Q: What chemical problem does this site pose?

A: The target, an HxlR-family transcriptional regulator from Sediminispirochaeta, presents helices where greasy side chains lie among acids and amides. A binder must cover the former without stranding the latter from hydrogen-bond partners. All structures and outcomes here are computed, not measured.

Q: The target sequence is: MKQIPYDVFAAGCPSRSAFLHIFSRWGVLILARLQEGPARFGTLSRSIEGISERMLSKSLKLLEEEGLIYRRELEKGPPHVEYGLTNAGTRIAEGILYVIQQLYAVMDSRGSTLSRTEKSCEEAGMN

The starting nanobody is: QVQLQESGGGLVQAGDSLRLSCAASGRTGSLFAVGWFRQAPGKEREFVAGIFWRVDVAHYADFVKGRFTISRDNVKNTVYLQMNSLKPEDTAVYYCAATRSLKYRISLETVNYWGQGTQVTVSS

Predicted starting complex, target first:
């Protein structure tokens, strides 16, 4: 019996599971951050405001199981683990970059334009 | 890696126009934004204009609003800075800059790749 190739609307399809891990609460932000370059756990935790270490660890494991990120232990000495995008993860993250650029464009044109007396997200320190 | 090559600088009179070009090569799929900074003698390098790599959304420093236009040609992987109504205070070395950072605005802290710079001199 052949599997249905790919259908994100089919609940039992592996592509549905992968899609939901990518666009999980934190998965999309992790992939976007790793497009900037490989990072250690602590760097990811600080970069993605509001994520707990427990949720970061869980999300990294799921993305690794999907083959989208790698985890690399470095030589002995102080413990040092680095996360980065695989080739497949890089392809997915490039799509996420485009979505983010479109989001910023939409926000500029419709609902986020404010007077100069109102702060931007960067100035407000959003969490 | 990404390499950036500027061209189009030169000497002009106040009120003239110039167009700077920045050709990007290498692993450009990783870029989020490309833009221009400038540095006058004795001053810090400052942001001029930026544009998203894949979406036609531009951002400008307040001092150049209305006079400069940033644009891109995706086929040539090239970004342009059209500079109109040039003033002597626009005299500077202009640098192309590119970032992988997903922040809305490109800044000195987020630039990953710099070009070599092109001199723009505006005489009165």
């Amino acid at each position: 019996m052949k599997q249905i190739p790919y259908d994100v609307f089919a609940a039992g399809c592996p592509s549905r599971s992968a899609f939901l891990h990518i666009f999980s609460r934190w998965g999309v932000l992790i992939l976007a951050r790793l497009q900037e370059g490989p990072a250690r756990f602590g760097t990811l935790s600080r970069s993605i405001e509001g994520i707990s270490e427990r949720m970061l660890s869980k999300s990294l494991k799921l993305l690794e199981e999907e083959g989208l990120i790698y985890r690399r232990e470095l030589e002995k000495g102080p413990p040092h683990v680095e996360y980065g995008l695989t080739n497949a993860g890089t392809r997915i993250a490039e799509g996420i970059l485009y979505v983010i650029q479109q989001l910023y464009a939409v926000m500029d044109s419709r609902g986020s334009t404010l007077s100069r007396t109102e702060k931007s997200c960067e100035e407000a320190g959003m969490n | 890696q990404v390499q950036l090559q500027e061209s189009g600088g030169g000497l002009v009179q106040a009120g003239d126009s110039l167009r700077l070009s920045c050709a990007a090569s290498g692993r450009t799929g990783s870029l989020f934004a490309v833009g221009w900074f400038r540095q006058a003698p004795g001053k810090e390098r400052e942001f001029v204009a930026g544009i998203f790599w894949r979406v036609d959304v531009a951002h400008y420093a307040d001092f150049v609003k209305g006079r400069f236009t940033i644009s891109r040609d995706n086929v040539k992987n090239t970004v342009y800075l059209q500079m109109n109504s040039l003033k002597p205070e626009d005299t500077a070395v202009y640098y192309c800059a590119a970032t992988r950072s997903l922040k809305y605005r490109i800044s000195l802290e987020t630039v990953n790749y710099w070009g070599q710079g092109t001199q723009v001199t505006v005489s009165s």

Numbering runs sequentially along each chain. Round one is V57I+R100K+S101P. Binder Val57 rests on target Ala105, Arg100 hydrogen-bonds to target Glu36's backbone, and Ser101 grazes Glu36. How does binding compare with the start?

A: It is predicted to be far worse. No reliable pose emerges, so contacts cannot explain why.

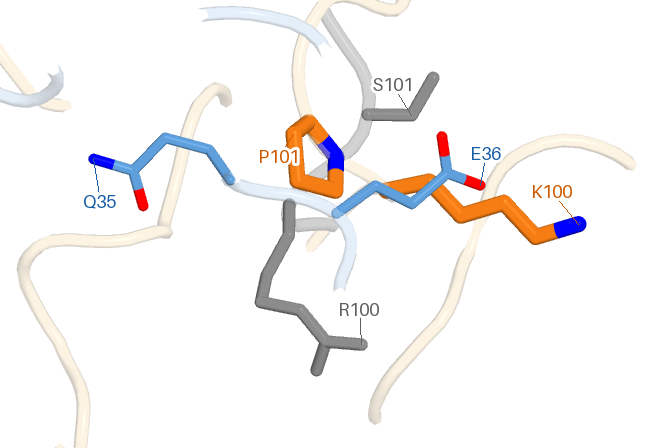
S101P and R100K near target Gln35 and Glu36, with old side chains gray, new ones orange and target residues blue. The close-ups each come from a single predicted structure, whose polar contacts are dashed; a bond that most other predictions lack is treated as absent in the text.

Q: Does A33I+R54Y+V55T tighten or loosen the grip? Binder Ala33 has no steady contact, Arg54 lies against target Tyr98, and Val55 meets Tyr98, Gln101 and Gln102.

A: It tightens it, by prediction, and carries forward. Tyr54 spans target Leu97, Tyr98 and Gln101, while Thr55 loses Tyr98 and Ile33 stays uninvolved. The ring's broader coverage may help, though it isn't isolated.

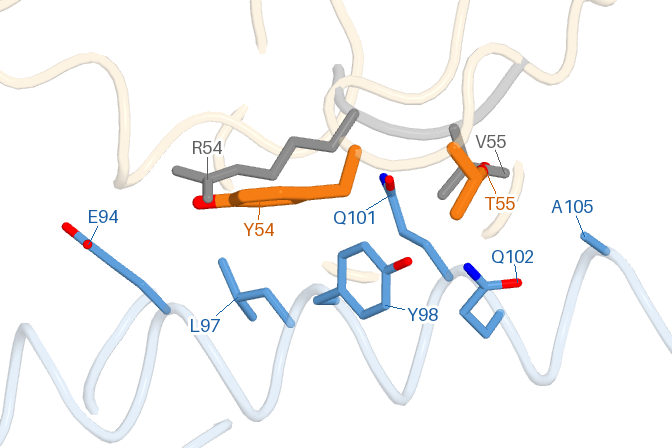
R54Y and V55T beside target Leu97, Tyr98, Gln101 and Gln102.

Q: Binder Ser30 grazes target Gln35, Glu94 and Leu97. Would you keep S30G?

A: Keep it; predicted binding improves. Glycine grazes the same residues. Binder Thr55 gains a backbone hydrogen bond to target Gln101, while Arg100 loses its bond to Glu36. Glycine may let the loop settle differently.

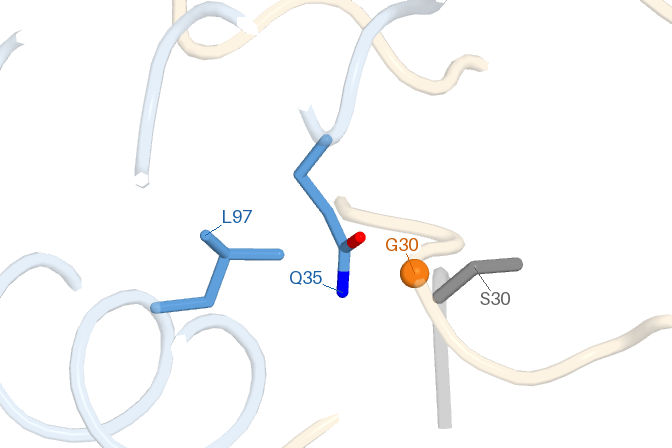
S30G near target Gln35 and Leu97.

Q: Binder Gly29 and Val57 now only brush target Glu94 and Ala105, respectively. How does G29S+V57Y compare with the best design so far?

A: It is modelled to bind better and is retained. Ser29 and the existing Tyr54 hydrogen-bond to target Glu94, while Tyr57 covers Ala105 and bonds to Asp108. Pairing hydroxyls with acids plausibly outweighs binder Leu102 losing target Glu36.

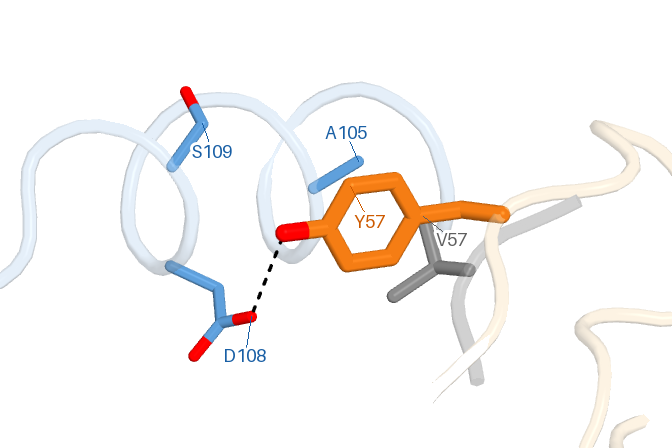
V57Y beside target Ala105 and Asp108.

Q: Binder Thr55 touches target Tyr98, Gln101 and Gln102, Leu102 sits against Ala32 and Leu97, and Thr110 lacks steady contact. Is T55V+L102I+T110S tighter or looser?

A: Tighter, in the prediction, and it becomes the best design so far. Val55 keeps the same partners and Ser110 stays uninvolved. Ile102 adds target Ile100 and Glu36, moving its backbone hydrogen bond from target Tyr104 to Glu36. Fuller packing may offset a lost salt bridge between binder Arg105 and target Asp108.

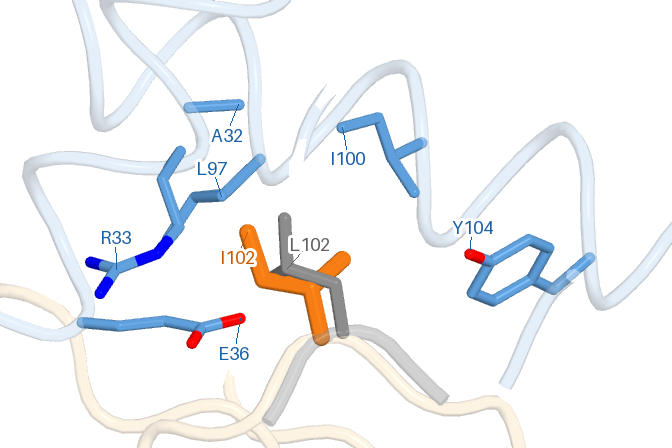
L102I among target Ala32, Glu36, Leu97 and Ile100.

Q: Keep or drop Y54R+Y57S+I102L? The binder tyrosines bond to target Glu94 and Asp108, and Ile102 reaches Ile100.

A: Drop it; predicted binding suffers badly. Both bonds and the Ile100 contact vanish, as do backbone bonds from binder Phe32 and Val55 to target Gln101. The losses probably compound.

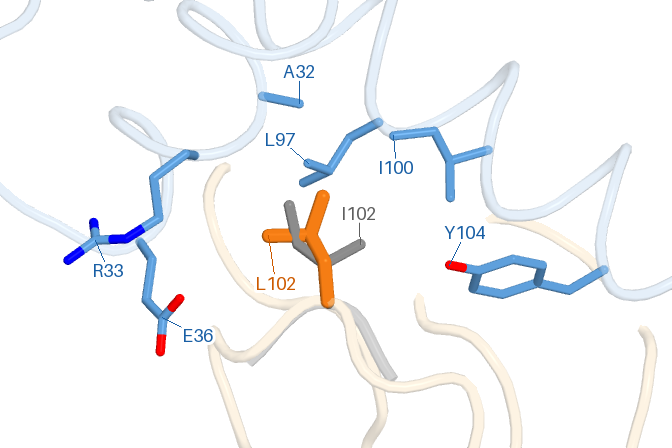
I102L near target Leu97, Ile100 and Tyr104.

Q: Binder Gly30 skims target Gln35, Glu94 and Leu97. How does G30I compare?

A: It is expected to bind worse. Isoleucine skims only Gln35, and binder Tyr54 loses its bond to target Glu94. Since glycine also beats serine, this loop position probably favors minimal bulk.

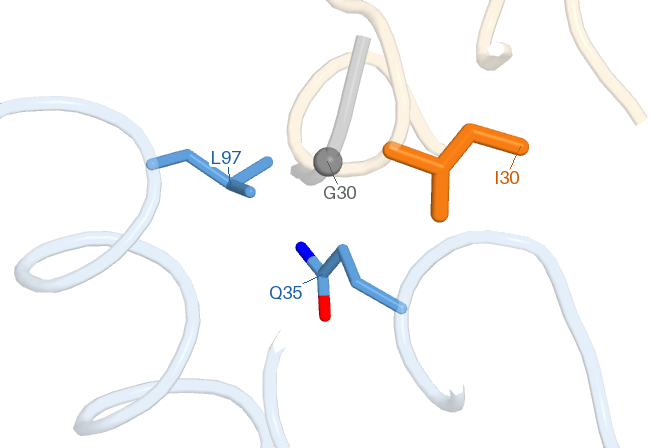
G30I near target Gln35 and Leu97.

Q: Binder Tyr54 bonds to target Glu94 and covers Leu97, Tyr98 and Gln101. Would Y54K tighten or loosen the grip?

A: Loosen it, computationally. Lysine touches Glu94 and Tyr98 but forms no salt bridge and gives up packing on Leu97 and Gln101. Opposite charge apparently cannot replace a broad ring with a hydroxyl.

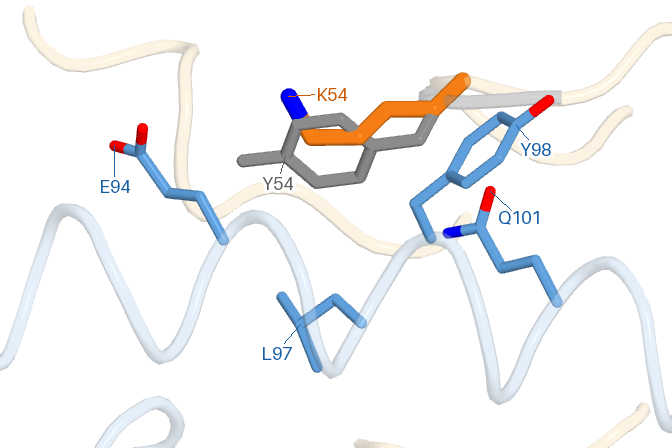
Y54K beside target Glu94, Leu97 and Tyr98.

Q: Binder Phe52 contacts target Gln101 and Tyr104, Tyr57 holds Ala105 and Asp108, and Arg100 brushes Gln35 and Glu36. Would you keep F52Y+Y57N+R100H?

A: Drop it; modelled binding suffers. Tyr52 and His100 add no partners. Asn57 still bonds to target Asp108 but no longer packs against it, and binder Tyr54 loses its Glu94 bond. Either loss may contribute.

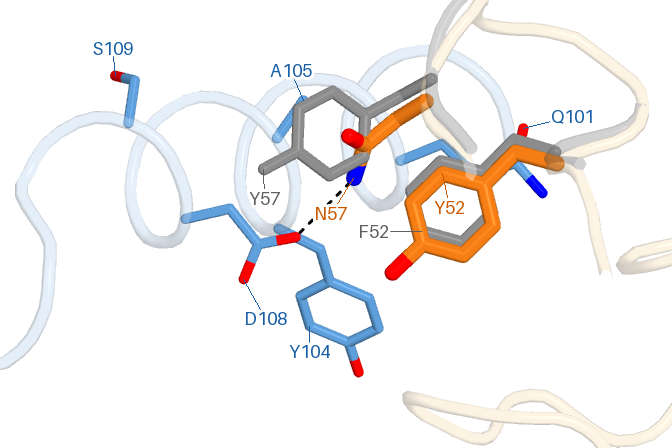
F52Y and Y57N near target Gln101, Tyr104 and Asp108.

Q: How does Y54H+K103R+Y104V compare? Binder Tyr54 reaches target Glu94 and Leu97, Lys103 grazes target Tyr104, and the binder's own Tyr104 leans on that ring.

A: It binds worse, by prediction. Arg103 and Val104 keep those contacts, but His54 misses Leu97 and the Glu94 hydrogen bond. The smaller ring may be responsible, despite binder Arg105 regaining its bridge to target Asp108.

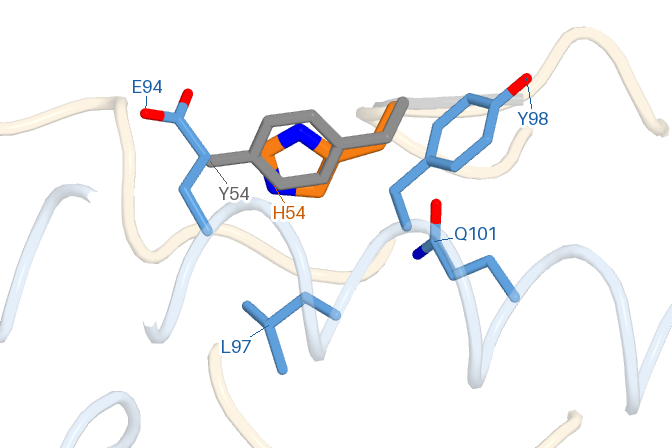
Y54H beside target Glu94, Leu97 and Tyr98.

Q: Binder Val55 nestles against target Tyr98, Gln101 and Gln102, and Tyr57 bonds to Asp108. Is V55A+Y57F tighter or looser?

A: Much looser, as modelled. Ala55 retains only its backbone bond, Phe57 packs without a hydrogen bond, and binder Tyr54 leaves target Glu94. Both removing methyls and removing the hydroxyl plausibly hurt.

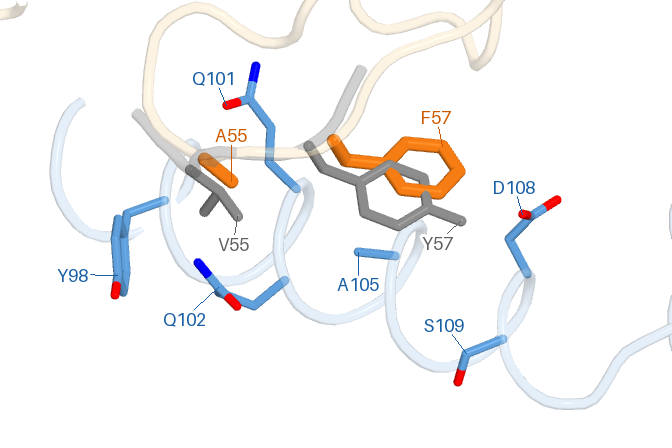
V55A and Y57F near target Tyr98, Gln102 and Asp108.

Q: Keep or drop S29T+F32G+H59E? Binder Ser29 bonds to target Glu94, Phe32 covers Leu97, Ile100, Gln101 and Tyr104, and His59 brushes Asp108.

A: Drop it; predicted binding falls sharply. Thr29 touches Glu94 without bonding, Glu59 makes no steady contact, and Gly32 loses all the ring's packing. Uncovering that greasy patch is the likeliest cost.

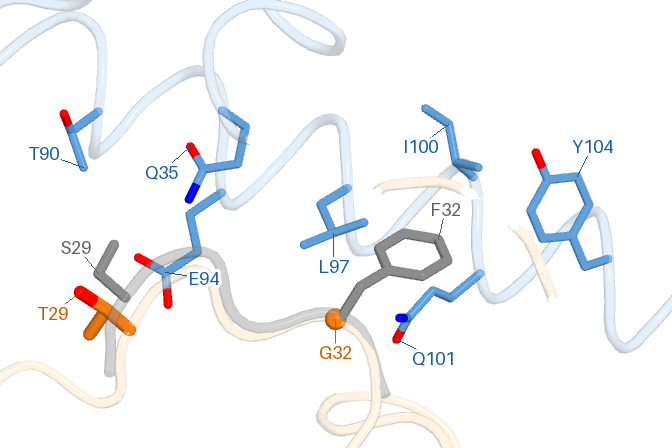
F32G and S29T near target Glu94, Leu97, Ile100 and Tyr104.

Q: How does S29G+Y54R+Y57V compare? The outgoing binder hydroxyls bond to target Glu94 and Asp108.

A: It is predicted to bind worse. These reversions remove those bonds and shrink the packing, leaving Arg54 on target Tyr98 and Val57 on Ala105. Both acids losing their partners probably matters.

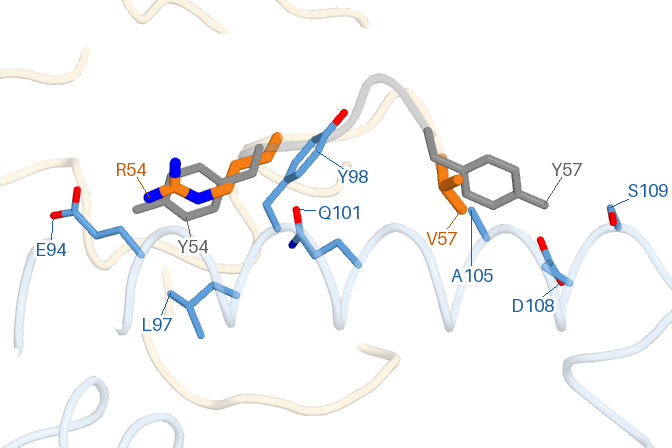
Y54R and Y57V near target Glu94, Tyr98, Ala105 and Asp108.

Q: Binder Tyr54 stretches from target Glu94 to Gln101, and Lys103 grazes target Tyr104. Does Y54N+K103T tighten or loosen things?

A: The predicted grip loosens. Thr103 still grazes, but Asn54 keeps only target Tyr98, and binder positions 54 and 55 lose their backbone bonds to Gln101. Asparagine seems too small to span this surface.

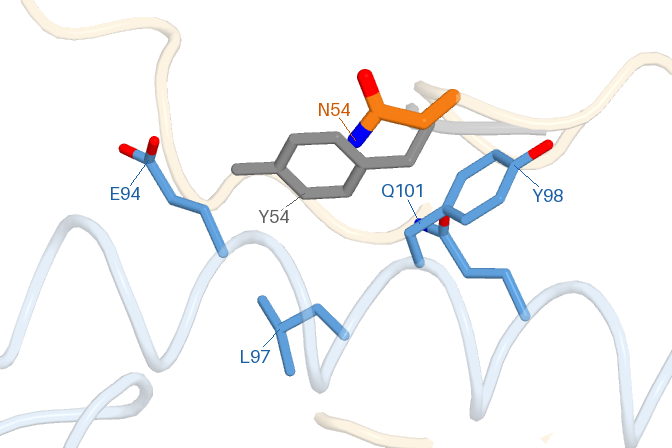
Y54N near target Tyr98 and Gln101.

Q: Would you keep S101R+I102L+Y104H? Binder Ser101 brushes target Glu36, Ile102 reaches Ile100, and binder Tyr104 meets target Tyr104.

A: Either way; predicted binding is about the same, so the best design so far stands. Arg101 forms a salt bridge with target Glu36, and binder His104 and Arg105 engage Asp108, while Leu102 misses Ile100. Gains and losses may cancel.

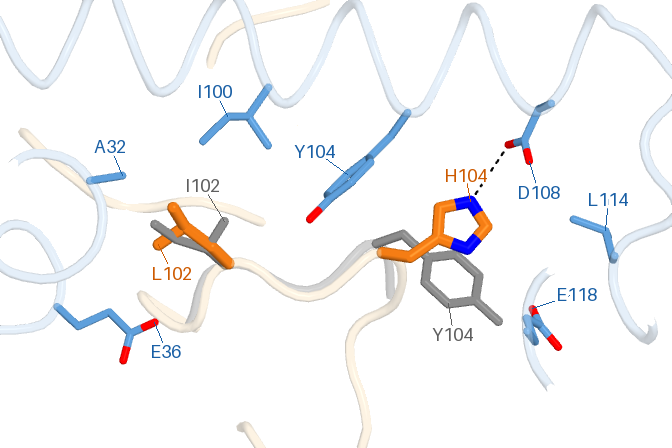
I102L and Y104H near target Glu36, Ile100, Tyr104 and Asp108.

Q: Binder Phe32 covers target Leu97, Ile100, Gln101 and Tyr104, and Tyr57 bonds to Asp108. How does F32L+Y57W compare?

A: It is computed to bind far worse. Leu32 packs only against Leu97, Trp57 loses the Asp108 bond, and binder Tyr54 and Val55 also shed hydrogen bonds. Hydrophobicity without the right shape appears insufficient.

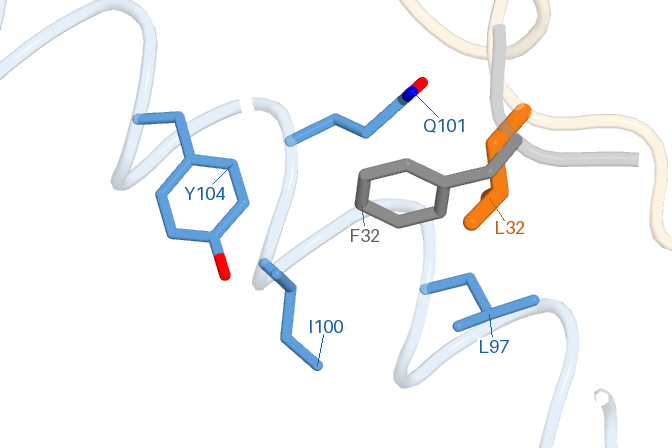
F32L beside target Leu97, Ile100 and Tyr104.

Q: Binder Ser29 hydrogen-bonds to target Glu94. Would S29V tighten or loosen the grip?

A: Likely neither, by prediction, and serine stays. Valine trades the bond for packing against target Thr90 and Glu94, suggesting this hydroxyl is replaceable.

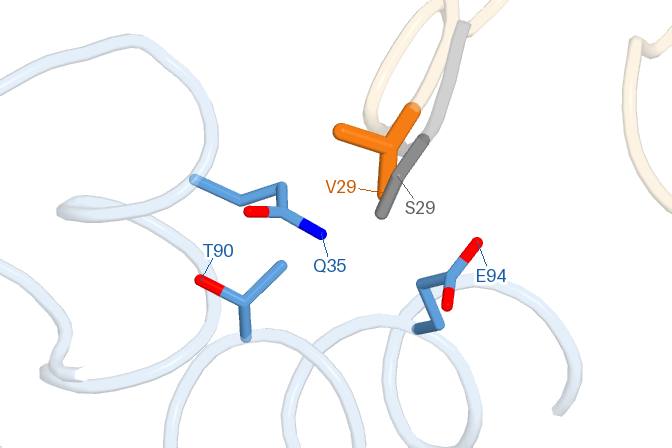
S29V near target Thr90 and Glu94.

Q: Keep or drop S29L+F32W+I102G? Binder Ser29 bonds to target Glu94, while Phe32 and Ile102 share Leu97 and Ile100.

A: Drop it; expected binding suffers greatly. Leu29 touches only target Thr90, Trp32 retains the ring's contacts, and Gly102 merely skims the surface. Emptying position 102 is the leading suspect, though tryptophan's bulk isn't cleared.

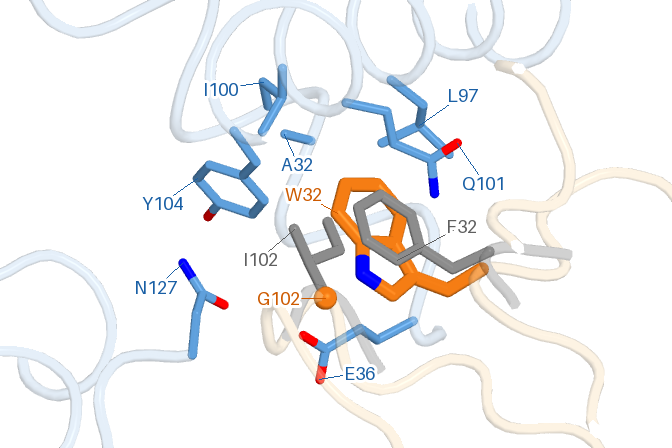
F32W and I102G near target Ala32, Glu36, Leu97 and Ile100.

Q: Which design is best overall?

A: Round five's, with G29S+S30G+A33I+R54Y+V57Y+L102I+T110S relative to the start. It has a confidently modelled interface and is predicted to bind far better than the starting nanobody.

Its sequence is: QVQLQESGGGLVQAGDSLRLSCAASGRTSGLFIVGWFRQAPGKEREFVAGIFWYVDYAHYADFVKGRFTISRDNVKNTVYLQMNSLKPEDTAVYYCAATRSIKYRISLESVNYWGQGTQVTVSS

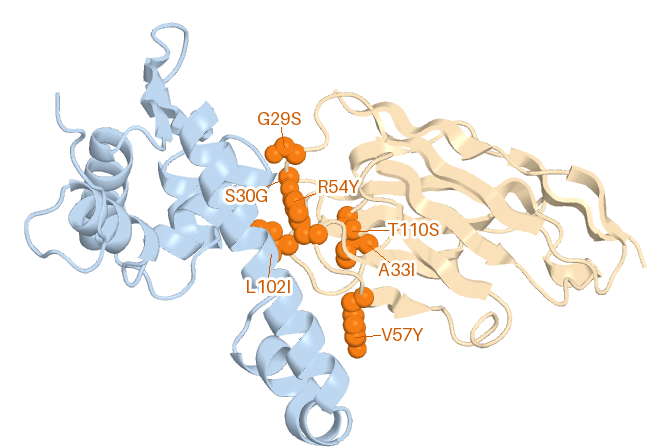
The final complex, with the target pale blue, the binder pale orange and side chains differing from the start as orange spheres.

Q: What does this target want from a binder?

A: The predictions favor covering target Leu97 and Ile100 with an aromatic ring and a branched aliphatic side chain, binder Phe32 and Ile102. Binder Phe52 packs against target Gln101 and Tyr104, and Val55 against Tyr98 and Gln102, while the backbone at 32, 54 and 55 bonds to target Gln101. Tyrosines at binder 54 and 57 combine packing with hydrogen bonds to target Glu94 and Asp108. Position 30 prefers glycine, and 29 accepts serine or valine.

Avoid bulk at binder position 30 and replacing Tyr54. The predictions also discourage replacing Tyr57, shrinking Phe32 or Val55, and emptying position 102, although that evidence comes from combined mutations.